Client: The target is a cytochrome C from an unclassified Chryseobacterium, possibly just one domain: MIIVSAFMASCGPKSVAVTGPKYTSSEQIAQGKTVFENSCNKCHKLPDPTKHVDQGWIKTLARMAPKAKLTDDQHQMVYDYLVSANKK

The starting design is an antibody Fv: VH: QVQLVESGGGVVQPGGSLRLSCAASGFTFRSGSMHWVRQVPGKGLEWVAIILGFGGHTYYADSVQGRFTISRDNSKKTLFLRMNSLRAEDTAVYYCAKSYFQELSFDYWGQGTLVTVSS VL: DIQMTQSPSTLSASVGDRVTITCRASQGDDDFLAWYQQKPGKAPKLLIYKASNLQSGVPSRFSGSGSGTEFTLTITSLQPEDFATYYCQQFDNKWTFGQGTKVEIK

Predicted structure:
């Protein structure tokens, strides 16, 4: 419920503080989804998160993140989102 | 100036356990992708494991899957490798390494810690 | 799993020589290939990333080329400090290293 309101906000990359545990909270995953949707669609159609298993996203995001100008923190949040939404 | 310093190596019997540590400084540790890479003395390099930043997703080489656990403490800027069910073929120098997410390569390495598995 | 084969395994050369080392991957069509230099008793040092990008602080006599499954490291004028073992490394779901090429003084 709380996470849904965060989708309204942003254009472009944002700095997001992440202090969290090993696998991130649902709030941090929702922030990663927002970063992905706002930053990674600027040059190309958004890829489907189910297109790759976890390690496939390592390489794919390594190509995408520089083009989307993601910070290190944003890169990790987008990765956490993609693998939360990928296979099955 | 990135620094990585490994510790915890030593001699252990087959079937035994050991925990390696790597103290990190000079970069934002919590978002860094961290690895263990090993090298049998006089031989080549073998990637062992990765732990990613934030969410801490972990992936392992087939040779160590189920026996080794990579972990991190972001508040102490420390990387760990817990090695269980050790075998003679696990004898190697173990390096702590950092990758840069855009390059998928190891831009910084520690000096290594030797693990010897022998009876 | 991907296999990485370097050639030659050992190379004898003199200071000033042009040295070429080849790395062949059994599969893959990507540029995430790196080259490392390692001296005895020391950790590897990154030279080249993404096939052809020179790491900061590495002398310009080092260069990398290639794509797909075949890659080359070139040293255009070998210096005394370049006698070492060189490794290629690629990522394809896992990090895989070549077996190494030892460059020795002739």
């Amino acid at each position: 419920m709380i996470i849904v309101s965060a989708f309204m906000a942003s254009c472009g990359p944002k700095s997001v503080a992440v202090t969290g545990p090993k696998y991130t909270s649902s709030e941090q995953i929702a922030q990663g989804k927002t970063v992905f949707e706002n930053s990674c669609n600027k040059c190309h159609k958004l890829p489907d998160p189910t297109k790759h298993v976890d390690q496939g996203w390592i390489k794919t995001l390594a190509r995408m993140a520089p083009k989307a100008k993601l910070t290190d923190d944003q890169h990790q949040m987008v990765y956490d989102y993609l693998v939360s939404a990928n296979k099955k | 100036q990135v620094q990585l310093v490994e510790s915890g190596g030593g001699v252990v019997q087959p079937g035994g356990s050991l925990r390696l540590s790597c103290a990190a400084s000079g970069f934002t540790f919590r978002s860094g992708s961290m690895h263990w890479v090993r090298q049998v003395p006089g031989k080549g390099l073998e990637w062992v494991a990765i732990i990613l930043g934030f969410g801490g997703h972990t992936y392992y080489a087939d040779s160590v899957q189920g026996r080794f656990t990579i972990s991190r403490d972001n508040s102490k800027k420390t990387l760990f490798l817990r090695m269980n069910s050790l075998r003679a073929e696990d004898t190697a120098v173990y390096y702590c390494a950092k990758s840069y997410f855009q390059e998928l390569s190891f831009d910084y390495w520690g000096q290594g810690t030797l693990v010897t598995v022998s009876s | 799993d991907i296999q990485m084969t370097q050639s030659p395994s050992t190379l004898s050369a003199s200071v000033g020589d042009r040295v070429t080392i080849t790395c062949r991957a059994s599969q893959g069509d990507d540029d995430f290939l790196a080259w490392y230099q390692q001296k005895p008793g020391k950790a590897p040092k990154l030279l080249i990333y993404k096939a052809s990008n020179l790491q900061s602080g590495v002398p310009s006599r080092f260069s990398g080329s290639g794509s797909g499954t075949e890659f080359t490291l070139t040293i255009t004028s070998l210096q005394p400090e370049d006698f070492a073992t060189y490794y290629c490394q690629q990522f394809d779901n896992k990090w895989t290293f070549g077996q190494g090429t030892k460059v020795e003084i002739k």

How does it sit?

Consultant: All structures and outcomes here are computed, with no binding measurements behind them. Numbering runs sequentially along each chain. I mark antibody residues as heavy or light, and the rest are the target's.

The Fv lies across a mostly helical surface. CDR-H2 covers Asp73, Gln76, Tyr79 and Asp80, with heavy Tyr59 reaching over to Asp54. CDR-H3 touches Ala62, Pro66 and His75. The light chain gathers around Lys59, which forms salt bridges with light Asp30 and light Asp92. Each trial is compared with the incumbent, the best design so far.

Client: What comes of heavy phenylalanine 101 to glycine, in CDR-H3?

Consultant: The edit is predicted to diminish binding sharply. The ring rests against His75, and without it no reliable pose emerges. Glycine removes that contact and may also loosen the loop.

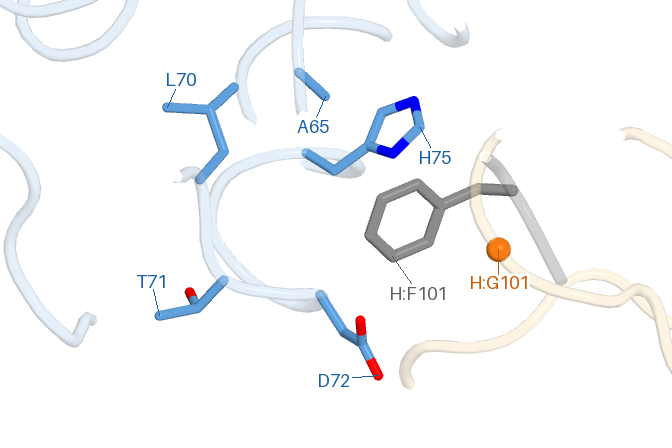
Heavy phenylalanine 101 to glycine near the target's Asp72 and His75, with the old side chain gray, the new orange and target residues blue. In every panel, a dashed line is a polar contact in that particular model; the description keeps to bonds found in a majority of the models.

Client: And heavy phenylalanine 54 to arginine, in CDR-H2?

Consultant: Predicted affinity is about level. Phenylalanine lies against Asp73, Gln76 and Met77. Arginine gives up Met77 but forms a salt bridge with Asp73 and stays on Gln76, which gains backbone hydrogen bonds from this residue and heavy Ser31. The gains and losses seem to cancel.

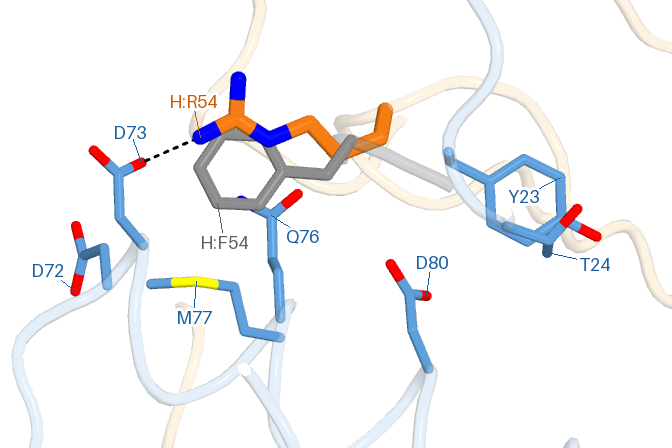
Heavy phenylalanine 54 to arginine, with the target's Asp73, Gln76 and Met77.

Client: What about heavy phenylalanine 54 to tryptophan?

Consultant: The calculation shows no real preference. The larger ring still touches Asp73 and Gln76 and adds a hydrogen bond to Asp73, but loses Met77. The starting design remains the incumbent.

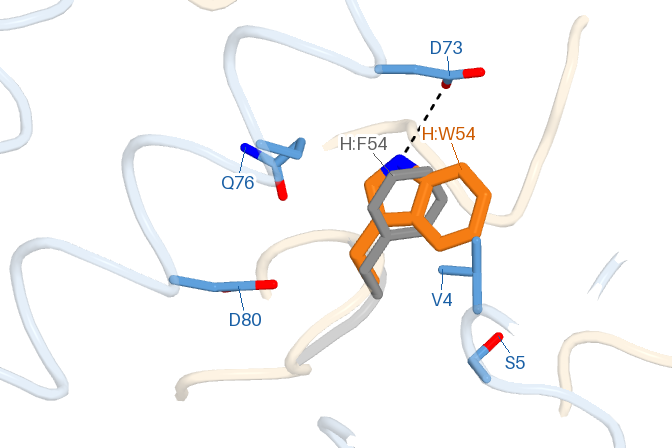
Heavy phenylalanine 54 to tryptophan, with the target's Asp73 and Gln76.

Client: How does heavy tyrosine 100 to aspartate fare, in CDR-H3?

Consultant: It is about as likely to bind, by the model. Tyrosine only grazes Asp72 and aspartate makes no lasting contact, so little seems to be at stake. Elsewhere, light Asp30 picks up a salt bridge with Arg63, but the edit is not kept.

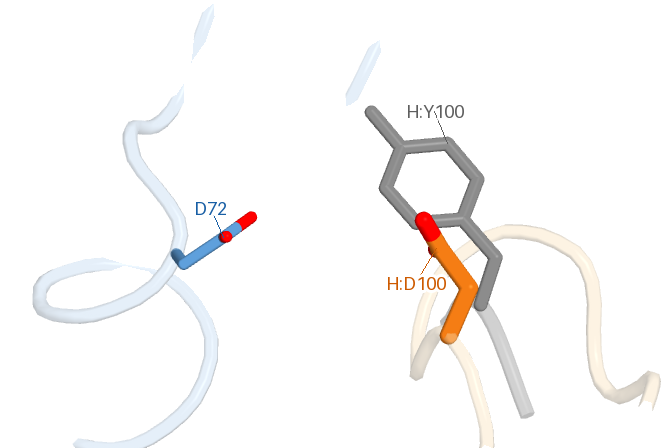
Heavy tyrosine 100 to aspartate, with the target's Asp72.

Client: And heavy phenylalanine 101 to lysine?

Consultant: Predicted affinity rises, and this becomes the incumbent. The ring's contact with His75 gives way to a lysine that lies along Asp72 and forms a salt bridge with it, while light Trp95 gains contact with Ile58. Taken with glycine, this suggests the position needs a side chain that reaches the target, though it need not be aromatic.

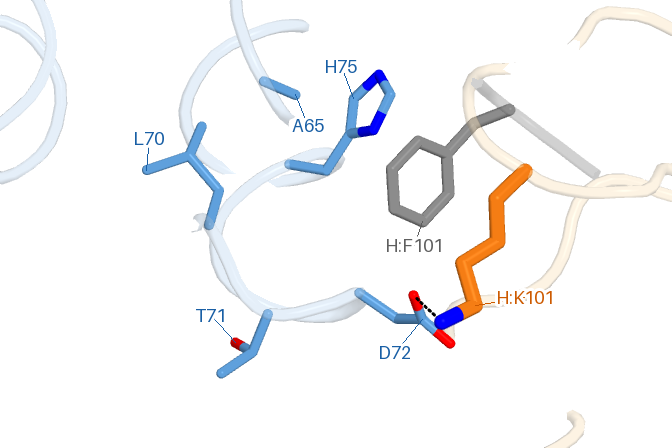
Heavy phenylalanine 101 to lysine, with the target's Asp72 and His75.

Client: What does heavy glutamine 102 to glutamate do next door?

Consultant: It is predicted to destabilize the complex severely. Glutamine sits against Ala65 and Pro66, whereas the variant has no dependable pose. The shapes are nearly identical, so the likely problem is a negative charge against a nonpolar patch.

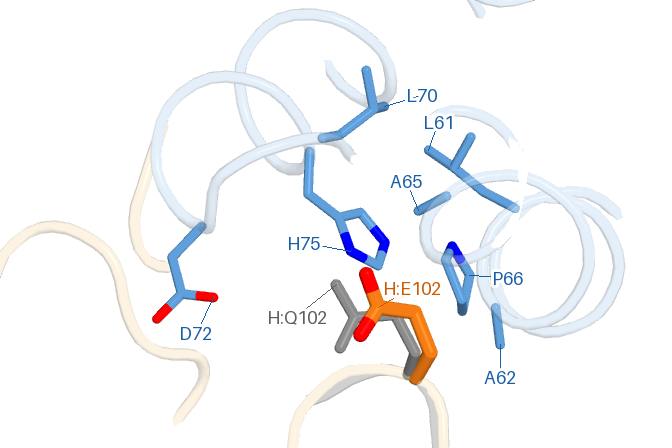
Heavy glutamine 102 to glutamate, with the target's Ala65, Pro66 and Asp72.

Client: What about heavy tyrosine 59 to arginine, in CDR-H2?

Consultant: The calculation strongly disfavors it. Tyrosine hydrogen-bonds to Asp54 and Tyr79 while pressing on Asp54, Gln55 and Ile58. With arginine, the model cannot place the antibody convincingly. A possible charge pair with Asp54 apparently cannot replace the ring and hydroxyl.

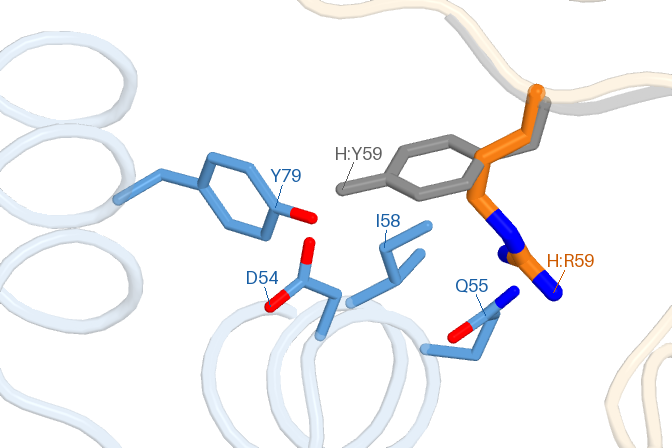
Heavy tyrosine 59 to arginine, with the target's Asp54, Ile58 and Tyr79.

Client: And heavy glutamine 102 to proline?

Consultant: That variant is less likely to bind, by the model. Proline keeps Pro66 but trades Ala65 for Ala62. Its shorter reach or stiffer backbone may fit less well, though it costs less than glutamate.

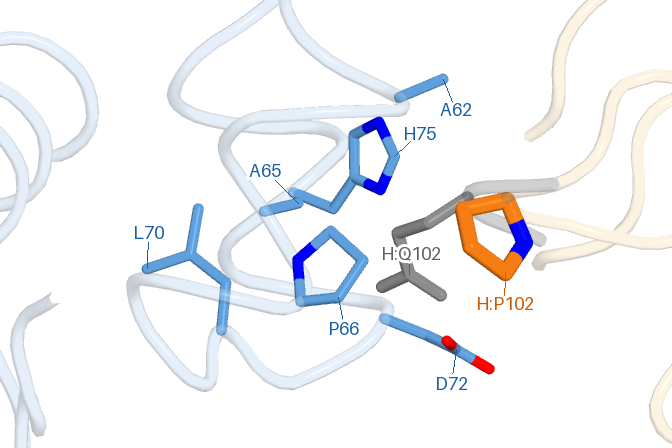
Heavy glutamine 102 to proline, with the target's Ala62, Ala65 and Pro66.

Client: How does heavy glycine 53 to leucine turn out, in CDR-H2?

Consultant: Predicted affinity falls. Glycine's backbone hydrogen-bonds to Gln76, while leucine touches Asp72 instead and the pose shifts. Heavy Ser31 loses Asp73, and heavy Phe54 loses Met77. There is probably too little room for so bulky a side chain.

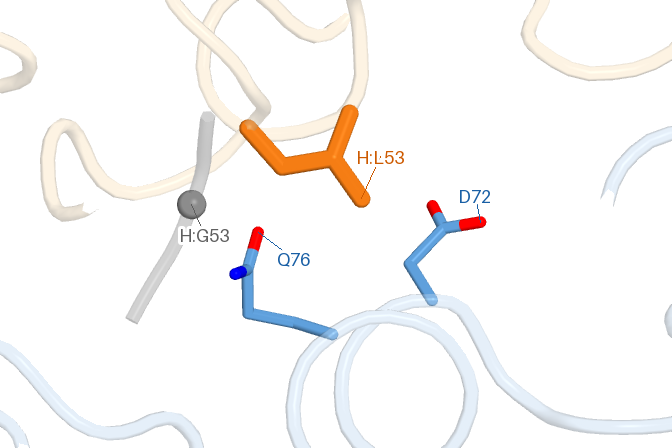
Heavy glycine 53 to leucine, with the target's Asp72 and Gln76.

Client: And heavy leucine 104 to aspartate, in CDR-H3?

Consultant: It is predicted to diminish binding greatly. Leucine nestles against Lys59 and Ala62, and aspartate leaves no credible pose. Although Lys59 is positive, this spot seems to need nonpolar contact, plausibly with the lysine's hydrocarbon stem.

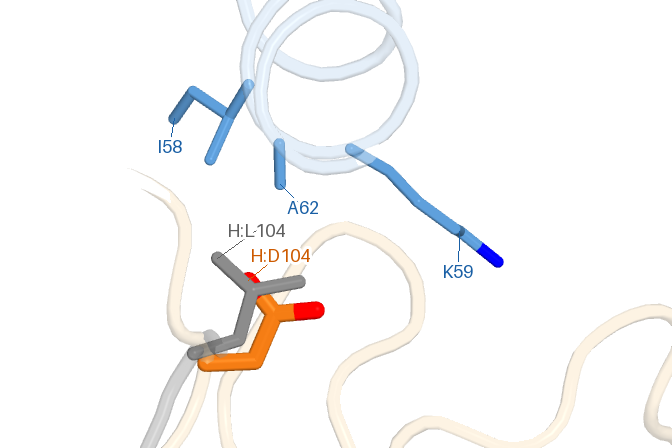
Heavy leucine 104 to aspartate, with the target's Lys59 and Ala62.

Client: What happens with light phenylalanine 32 to leucine, in CDR-L1?

Consultant: The variant is far less likely to bind, by the model. The ring spans Lys59, Ala62 and Arg63, and with leucine the placement becomes unreliable. A flat aromatic face may suit those long, positively charged side chains in a way leucine cannot.

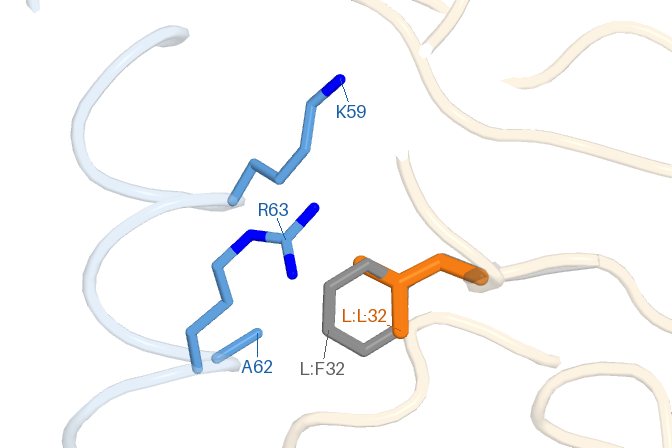
Light phenylalanine 32 to leucine, with the target's Lys59, Ala62 and Arg63.

Client: And heavy leucine 52 to glycine, in CDR-H2?

Consultant: Predicted affinity falls steeply. In the incumbent, leucine lies against Gln76 and Tyr79. Glycine yields no trustworthy pose, presumably because it leaves a gap there.

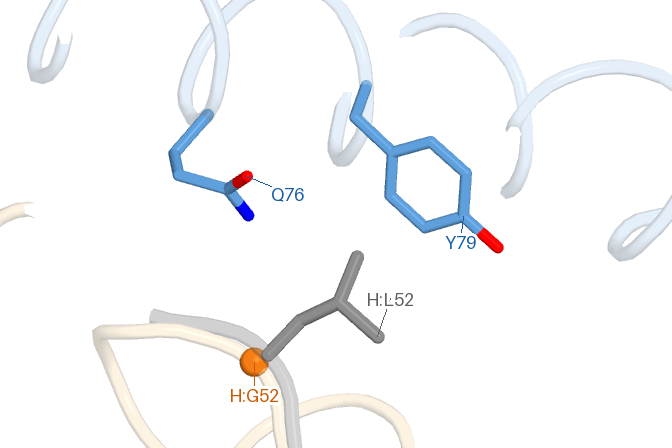
Heavy leucine 52 to glycine, with the target's Gln76 and Tyr79.

Client: What about light phenylalanine 32 to isoleucine?

Consultant: It is heavily disfavored by the calculation. The ring over Lys59, Ala62 and Arg63 is gone, and no convincing pose remains. With leucine faring alike, being hydrophobic appears insufficient here.

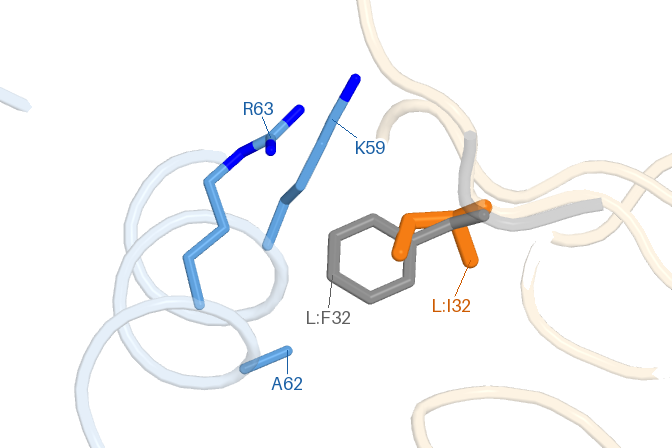
Light phenylalanine 32 to isoleucine, with the target's Lys59, Ala62 and Arg63.

Client: How about heavy threonine 28 to aspartate, in CDR-H1?

Consultant: The edit is predicted to destabilize the complex greatly. Threonine merely brushes Asp73, yet the variant has no dependable pose. So faint a contact does not explain the loss, though repulsion between the two aspartates might.

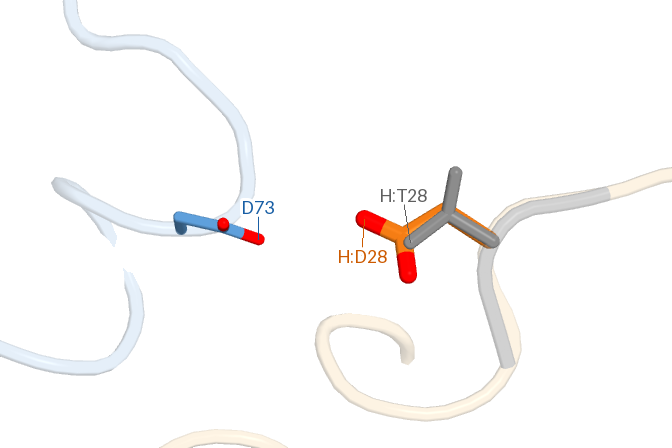
Heavy threonine 28 to aspartate, with the target's Asp73.

Client: And heavy glycine 55 to asparagine, in CDR-H2?

Consultant: Predicted affinity falls a long way. Glycine's backbone hydrogen-bonds to Asp80, and with asparagine the model finds no settled arrangement. The contacts alone do not say why.

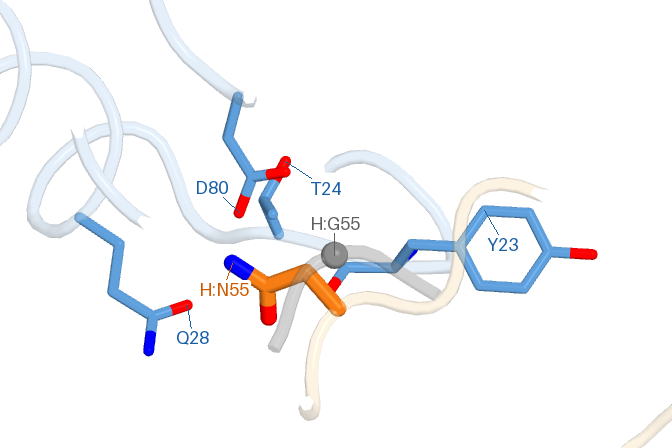
Heavy glycine 55 to asparagine, with the target's Tyr23, Gln28 and Asp80.

Client: What comes of heavy phenylalanine 54 to tyrosine?

Consultant: Predicted binding is essentially unchanged. Tyrosine hydrogen-bonds to Asp73 and keeps Gln76, but loses Met77. Heavy Tyr59 gains packing on Tyr79, while heavy Ser31 loses its packing on Asp73 and heavy Gln102 loses Ala65. The incumbent keeps its phenylalanine.

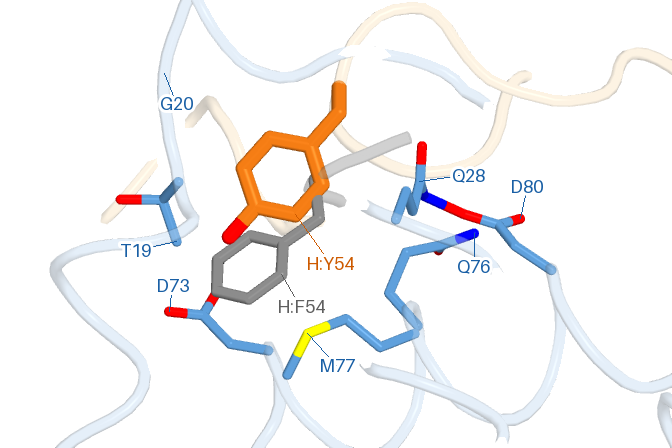
Heavy phenylalanine 54 to tyrosine, with the target's Asp73, Gln76 and Met77.

Client: And heavy glycine 55 to isoleucine?

Consultant: It is predicted to boost binding and becomes the incumbent. The backbone bond to Asp80 survives, and the new side chain fits against Ser25, Ile29 and Asp80. Heavy Phe54 adds its own backbone bond to Asp80. Heavy Tyr59 trades packing on Gln55 for Tyr79, and heavy Ser31 loses packing on Asp73. There is evidently room here, and a nonpolar surface at Ile29 may explain why isoleucine suits it and asparagine does not.

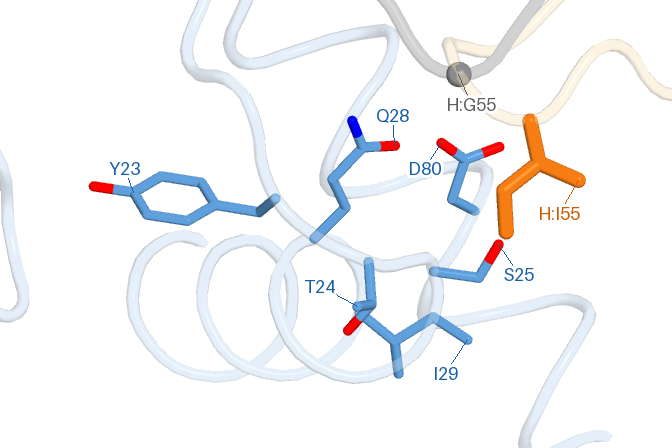
Heavy glycine 55 to isoleucine, with the target's Ser25, Ile29 and Asp80.

Client: Which design is best overall?

Consultant: The one carrying both heavy phenylalanine 101 to lysine and heavy glycine 55 to isoleucine: VH: QVQLVESGGGVVQPGGSLRLSCAASGFTFRSGSMHWVRQVPGKGLEWVAIILGFIGHTYYADSVQGRFTISRDNSKKTLFLRMNSLRAEDTAVYYCAKSYKQELSFDYWGQGTLVTVSS VL: DIQMTQSPSTLSASVGDRVTITCRASQGDDDFLAWYQQKPGKAPKLLIYKASNLQSGVPSRFSGSGSGTEFTLTITSLQPEDFATYYCQQFDNKWTFGQGTKVEIK

The calculation favors it strongly over the start, with moderate confidence in the interface. Heavy Lys101's salt bridge to Asp72 is not among this design's predicted contacts, so that explanation remains tentative.

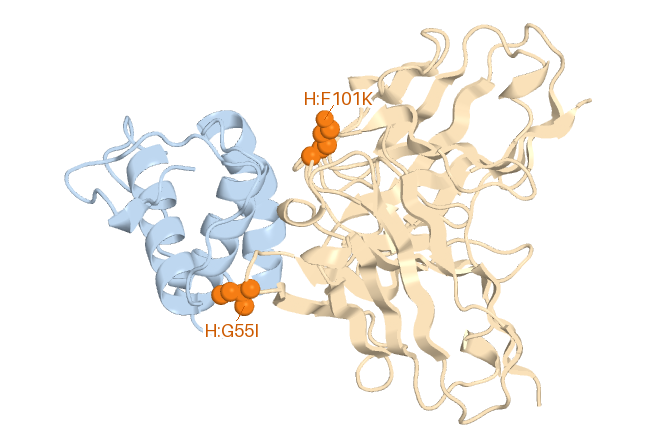
The whole final complex, with the target pale blue, the binder pale orange and side chains that differ from the start as orange spheres.

Client: So what does this target want from a binder?

Consultant: The predictions favor close packing on two helical stretches. Along Asp54 to Pro66, they favor aromatic rings at heavy 59 and light 32, leucine at heavy 104 and neutral glutamine at heavy 102. Along Asp72 to Asp80, they favor lysine at heavy 101, leucine at heavy 52, glycine at heavy 53 and isoleucine at heavy 55, which also reaches Ile29. Heavy 54 tolerates several large side chains, and heavy 100 seems to matter little.

They disfavor acidic residues at heavy 28, 102 and 104, glycine at heavy 52 or 101, and replacing the rings at heavy 59 and light 32. They also weigh against bulk at heavy 53, asparagine at heavy 55 and proline at heavy 102.